# Tuning a nanobody against a DUF86 protein from Theionarchaea

The target is a DUF86 domain-containing protein from unclassified Theionarchaea, possibly a single domain of it: MDIKTIREKIDELESYLNELETLLPEREDDYVNLKTKRACEKTFELACETLIDVCNIIISKKGYGKPTDNRDSVNKLAENSIISEDLGDRLKDMIGFRNLLVHRYLKVEDHLAFEQLTHEKQDFFEFIEVIDKFIEEE

The starting binder is a 116-residue nanobody: EVQLVESGGGQVETGGSLRLSCQASGSIESMRYMAWFRQRPGKEREFVATISKRQGKTTYGSSVKGRFTISRDNAKSTVYLQMNSLKPEDTAVYYCYARKGEDISWGQGTQVTVSS

Backbone model:
């Protein structure tokens, strides 16, 4: 298993999460600013992509089979007990939310997006913690 | 996809109270967010209140904060909006909203009319 590559991706993911924490304002009123909103959305998208990359590296090295889509990448980790089913469900929901932000702007309300971005960060940190323990045991 | 049906709308005098209900066709425990929106006559749809899965964290639109309370009952697959101290400006069609992943569900709406 390429543990060095996984650690580099985890460091990258942490960097995006720190950026997102800096970009997210304390008040929703400041989130509706288009520049702020776009920066937060892009940073969140990059964090999701990096998380999926970590999943795919593990899937490839463990031979879990080619995922059919990004949510299946997360699902394969849950099915093989790399992450819990509960964390897997939360991460799959997060990828669905990322798809809404990318493809369906008109259906995403700014207030709900701000609340969801604020809470989704915890799921990323939980993922990082789980993967750190996983590669430590390899 | 979850289907949402609102009820509890009606006509009430200024200062009165109403409680809206939103019945879901399936379990709401997996829904990350449930919310109420409203559309006043001639206006665009606006946010009213939301409740998150993480133990009922709630937020409110500024025009209703302190007067409206959102709550959820997972056992009944129902979300509520308690509306107190109603004003004529609260006259609107109220819509229930839910999101799971990229799937969004809206109810058909229930009319609330607040008379002077």

The site is mostly helical. On the target, F97, L100 and L112 offer nonpolar surface, D93, E115, E120 and D123 are acidic, and R71, R90 and K92 are basic. Q116, H119 and the loop residues R104 and E109 also belong to the site. The nanobody meets it with its CDR loops and part of its framework.

Residues are numbered sequentially along each chain, not by an antibody scheme. Every structure and every gain or loss in binding described here comes from computation, with no experiment to confirm it. Each design is built on the best design so far and compared with it.

## 1. R54→L and G101→A

Together, R54→L in CDR2 and G101→A in CDR3 are predicted to be neutral. R54 forms a salt bridge with target D123 but also lies near the positive target R90. Leucine gives up both the attraction and the repulsion, which may roughly cancel. A101 keeps the hydrogen bond to target D93, which needs only the backbone. Neither mutation is kept.

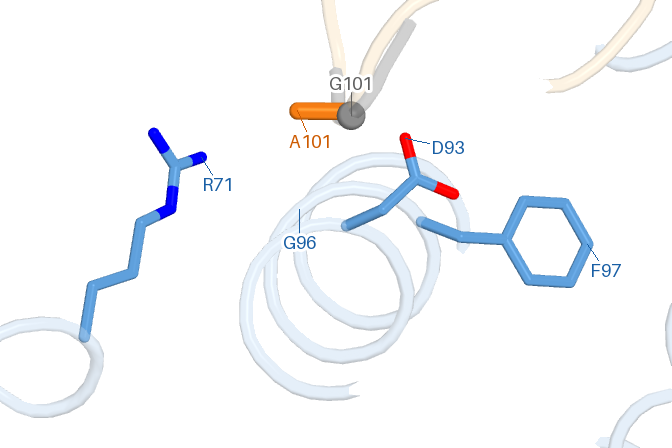
G101→A near target R71, D93, G96 and F97, with the old side chain in gray, the new one in orange and target residues in blue. In every panel, a dashed line is a polar contact in that particular model; the discussion ignores those that don't recur across predictions.

## 2. R32→P and Y33→T

The CDR1 pair R32→P and Y33→T is computed to be favorable. Proline still rests against target D93, though it loses the arginine's salt bridges to target D93, E120 and D123. Y33 only grazes target E115 and Q116, whereas the smaller threonine reaches target L112.

The new nonpolar contact, or a loop stiffened by proline, may outweigh the lost charge pairs, but neither mutation can take the credit alone. Both are carried forward.

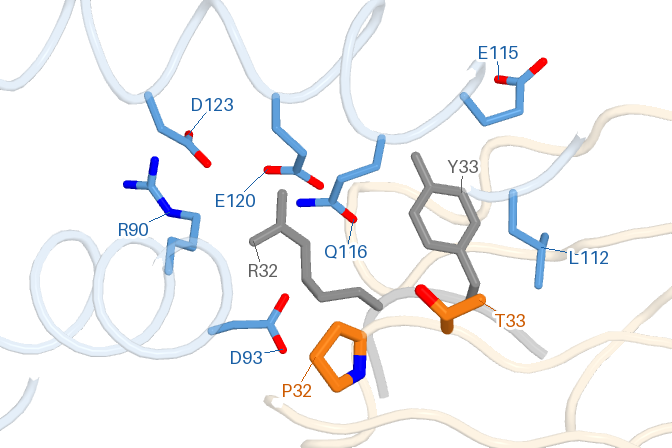
R32→P and Y33→T with target D93, L112, E115, Q116, E120 and D123.

## 3. G101→Y

G101→Y is predicted to stabilize the complex. The backbone hydrogen bond to target D93 survives, and the ring now lies against target R71, K92 and D93. Arginine and lysine have long aliphatic stems that suit an aromatic neighbor, so tyrosine probably covers surface that glycine leaves bare. Y101 joins the best design so far.

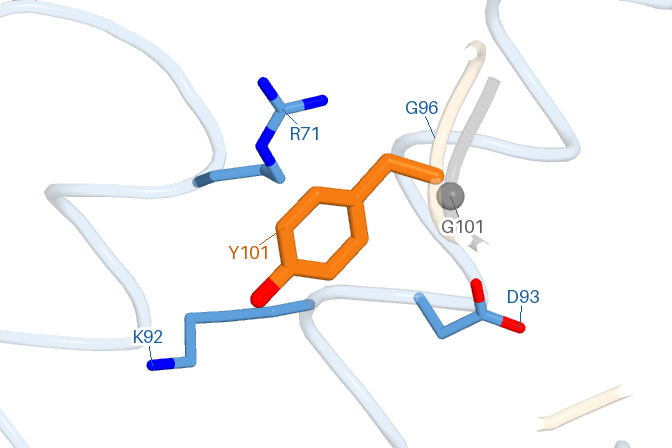
G101→Y among target R71, K92, D93 and G96.

## 4. E102→D

Shortening this CDR3 acid with E102→D makes no appreciable difference in silico. Glutamate forms a salt bridge with target R71 and a hydrogen bond to target N99, while touching target G96 and L100. Aspartate keeps only the G96 and L100 contacts, but adds a backbone hydrogen bond to target R104, and binder I104 meets target K107. The new contacts seem to offset the old, so the R71 salt bridge appears replaceable. E102 stays.

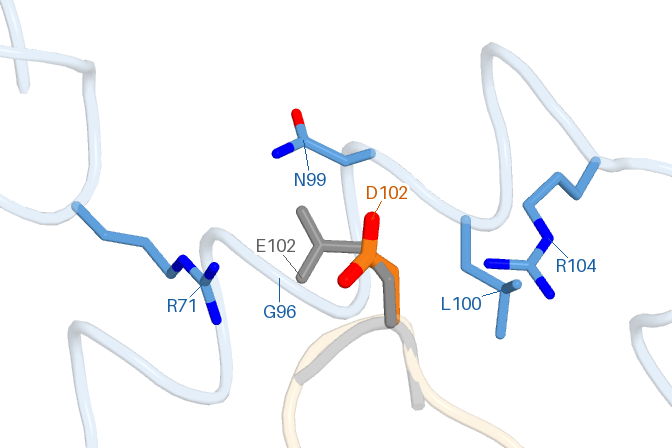
E102→D beside target R71, G96, N99, L100 and R104.

## 5. Y101→D

Y101→D is predicted to be deleterious. The backbone bond to target D93 persists, but the ring's contacts with target R71, K92 and D93 vanish, and the new carboxylate sits near that of D93. Lost packing and charge repulsion are both plausible causes. Tyrosine is retained.

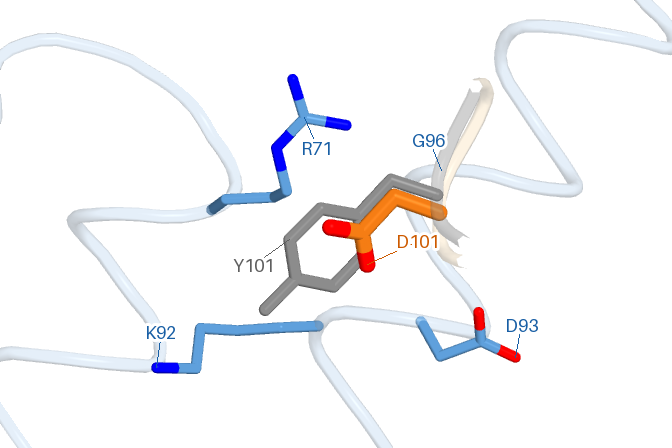
Y101→D with target R71, K92, D93 and G96.

## 6. Y97→I

The design carrying Y97→I in CDR3 underperforms in silico. The binder's tyrosine leans on target L112, while isoleucine makes no lasting contact with the target. Binder T50 also loses L112, and binder E102 loses its hydrogen bond to target N99. Isoleucine is hydrophobic but apparently too short to stand in for the ring, and it is dropped.

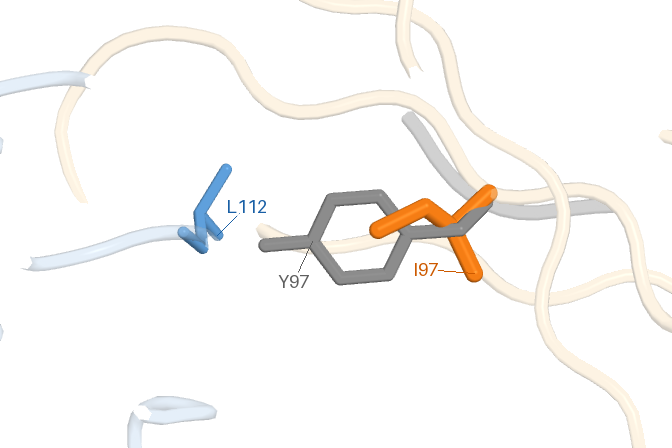
Y97→I next to target L112.

## 7. K53→M

K53→M in CDR2 is predicted to be neutral. Neither lysine nor methionine engages the target consistently, which may explain why removing the charge matters little. Elsewhere, binder F47 picks up target E109 and binder T59 hydrogen-bonds to target E115, without a net computed gain. The best design so far is unchanged.

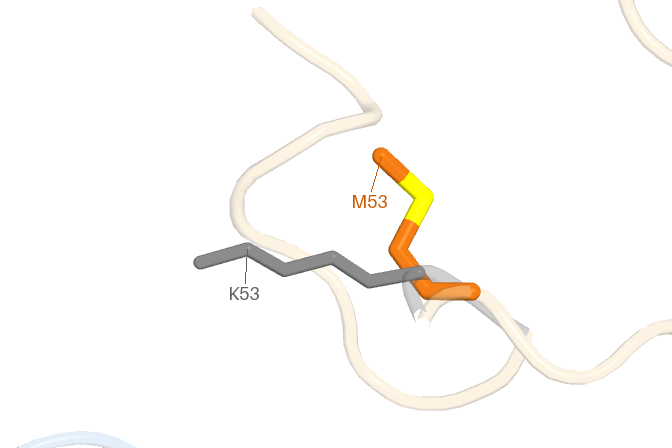
K53→M, with no target residue near enough to be drawn.

## 8. E102→L

E102→L is predicted to destabilize the complex severely. Leucine still touches target G96 and L100 but cannot pair with target R71 or hydrogen-bond to target N99. The nanobody settles into a different position, with its Y101 trading target D93 for G96.

Aspartate loses the same polar contacts at no predicted cost, so their loss is not the whole explanation. More likely this position needs an acidic, or at least polar, side chain, and leucine brings no compensating hydrogen bond. The mutation is discarded.

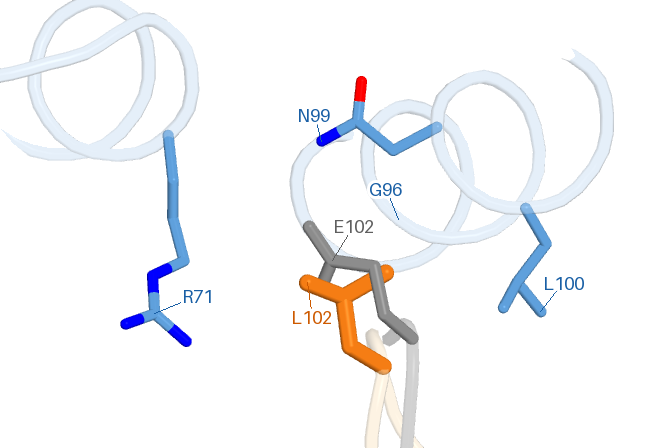
E102→L with target R71, G96, N99 and L100.

## 9. Y97→K

Y97→K is computed to be unfavorable. Lysine keeps contact with target L112 and adds a salt bridge to target E109. Farther away, binder P32 leaves target D93, binder T50 meets target E115, and binder S30 hydrogen-bonds to target D89, although binder E29 comes near that same acid.

These mixed changes do not clearly explain the result. Taken with isoleucine, it suggests that a broad ring suits L112 better than an aliphatic chain, even one that gains a charge pair. The binder keeps Y97.

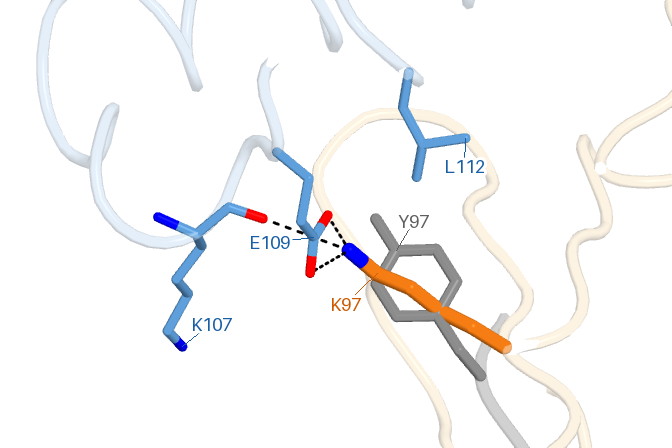
Y97→K near target K107, E109 and L112.

## 10. S52→R

With S52→R in CDR2, the design outperforms the best design so far in silico. Serine has no regular partner on the target, but arginine is long enough to hydrogen-bond to target Q116 and form a salt bridge with target E120. It thus supplies a positive charge to an acid that binder R32 engages in the starting design.

Binder R54 also gains contact with target E120, and binder I104 with target K107. Binder R99 loses target L100, and binder E102 its hydrogen bond to target N99, but the new polar links appear to be worth more. R52 is carried forward.

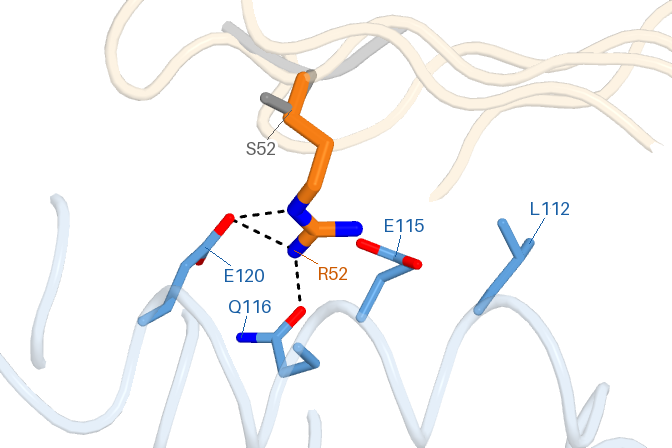
S52→R with target L112, E115, Q116 and E120.

## 11. A35→G and T59→Y

Combining A35→G in CDR1 with T59→Y in CDR2 is predicted to be strongly deleterious. Glycine removes the methyl group that touches target L112, and tyrosine lies against target H119 instead of the threonine's partner, target E115. Binder T33, F47 and T50 all lose L112 too, while binder F37 gains target H111.

The cluster around L112 seems to come apart, though the missing methyl, the bulkier ring or both could be responsible. Neither mutation is adopted.

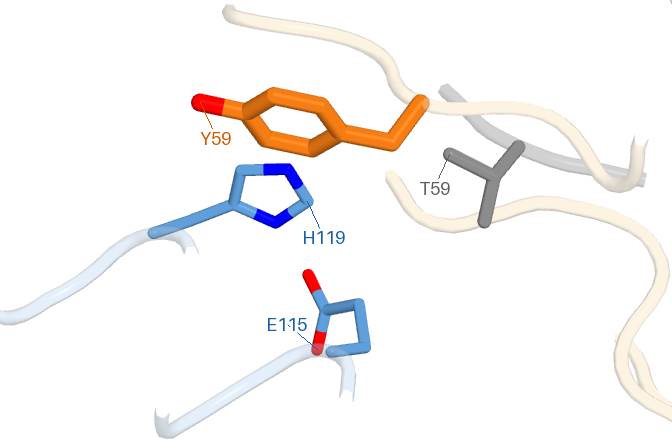
T59→Y beside target E115 and H119.

## 12. T50→M

T50→M in CDR2 is computed to be unfavorable. Methionine keeps the threonine's contact with target L112 and extends to target E115. However, binder T33 loses L112, binder R54 its packing against target E120, and binder I104 its contact with target K107. The longer side chain may crowd a snug spot and push other residues away, so T50 remains.

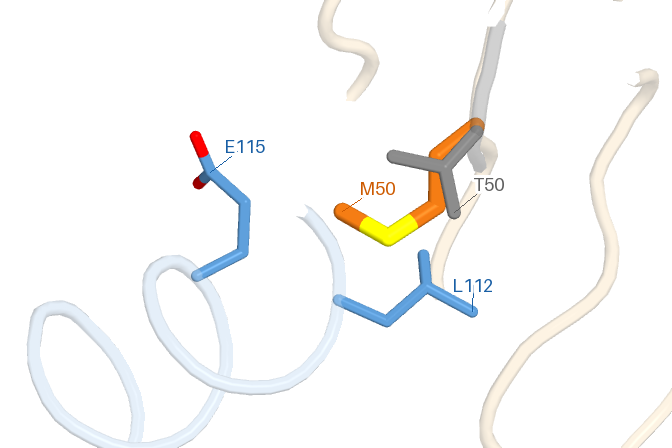
T50→M with target L112 and E115.

## 13. K53→V and R99→G

K53→V in CDR2 and R99→G in CDR3 are together predicted to destabilize the complex greatly. The variant cannot be placed reliably on the target, so its contacts are unknown. Before mutation, binder R99 forms a salt bridge with target D93, lies against target F97 and hydrogen-bonds to target Q116, all beyond a glycine side chain.

Because binder K53 has no lasting contact and tolerates methionine, R99→G is the likelier cause, although valine is not tested alone. Both mutations are dropped.

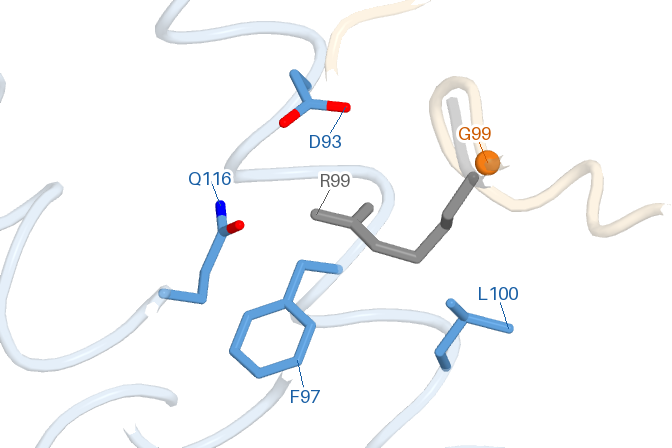
R99→G among target D93, F97, L100 and Q116.

## 14. K57→D

The CDR2 charge reversal K57→D underperforms in silico. Lysine rests against target H119, and aspartate hydrogen-bonds to it instead. Binder R52 also reaches H119, and binder E102 regains its bond to target N99. Against this, binder T33 and T50 lose target L112, and binder R54 no longer lies against target E120.

The added hydrogen bonds apparently fail to repay the lost packing, and another negative charge may sit poorly by this acidic stretch of the target. K57 is kept.

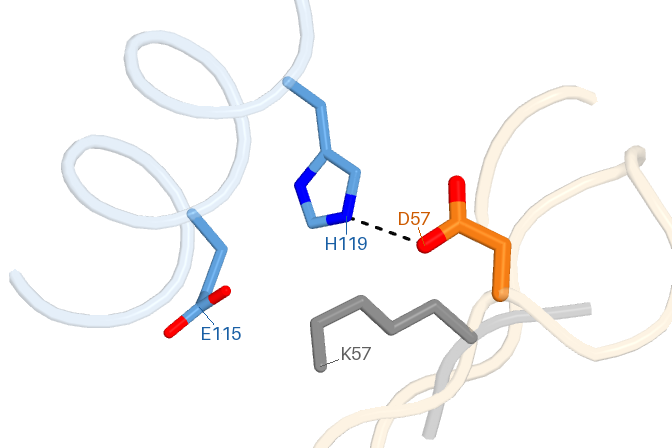
K57→D near target E115 and H119.

## 15. R99→D and Y101→R

The CDR3 pair R99→D and Y101→R is computed to be highly unfavorable, and no dependable binding arrangement emerges. In the earlier geometry, aspartate would replace the salt bridge to target D93 with repulsion. Arginine at binder position 101 would swap the ring for a positive charge near target R71 and K92. Either could be damaging, and neither is carried forward.

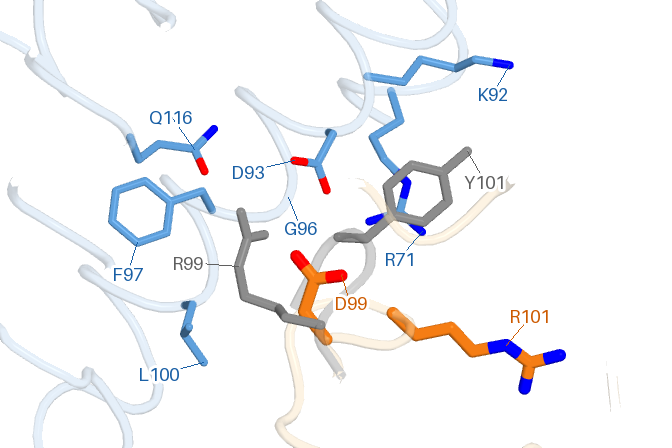
R99→D and Y101→R laid onto the earlier design's pose, with target R71, K92, D93, F97 and Q116.

## 16. P32→S and R99→Y

P32→S in CDR1 with R99→Y in CDR3 is predicted to be severely deleterious. Again the nanobody's placement is too uncertain to give contacts. Serine removes the proline ring that touches target D93, and tyrosine, though it might cover target F97, cannot form a salt bridge with D93.

All the variants lacking binder R99 fare much worse in silico, which points to that arginine, although each carries a second mutation. P32 and R99 stay.

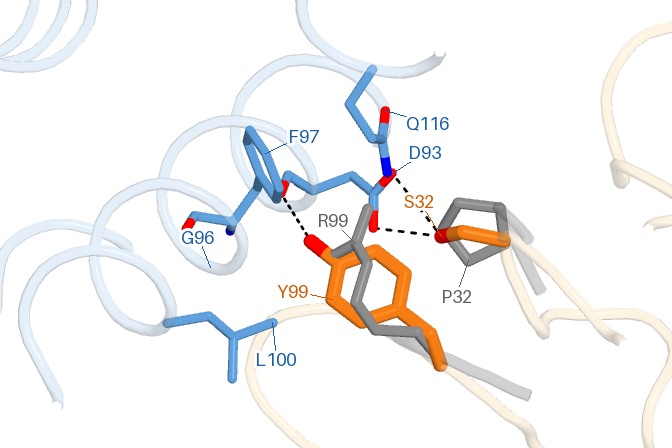
P32→S and R99→Y with target D93, G96, F97, L100 and Q116.

## The final design

The best design overall is design 10, which carries R32→P, Y33→T, S52→R and G101→Y. It is predicted to bind far better than the starting nanobody, and its modelled interface is moderately confident.

Its sequence is: EVQLVESGGGQVETGGSLRLSCQASGSIESMPTMAWFRQRPGKEREFVATIRKRQGKTTYGSSVKGRFTISRDNAKSTVYLQMNSLKPEDTAVYYCYARKYEDISWGQGTQVTVSS

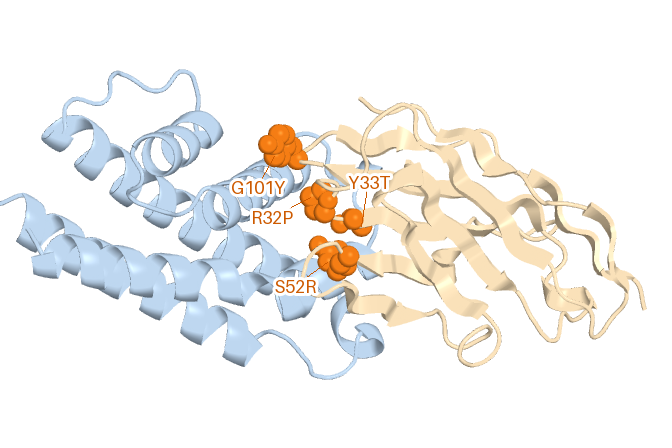
The whole final complex, with the target in pale blue, the binder in pale orange and the side chains that differ from the start as orange spheres.

## What this target wants from a binder

The predictions favor a close-fitting cluster around target L112, built from small side chains at binder positions 33, 35 and 50 and aromatic rings at 37, 47 and 97. Designs that loosen this cluster tend to fare worse, even when they add a hydrogen bond or contact elsewhere.

Around target D93, they favor binder R99, which also reaches target F97 and Q116, and a tyrosine at binder position 101 to cover target R71 and K92. Binder P32 is favored as a pair with T33. Binder position 102 accepts either glutamate or aspartate. In CDR2, arginine at 52 suits target Q116 and E120, and lysine at 57 is preferred to aspartate beside target H119.

The predictions argue against acids at binder positions 57 and 101, leucine at 102, isoleucine or lysine at 97, and extra bulk at 50. On the evidence of paired mutations only, they also discourage replacing R99 or combining glycine at 35 with tyrosine at 59.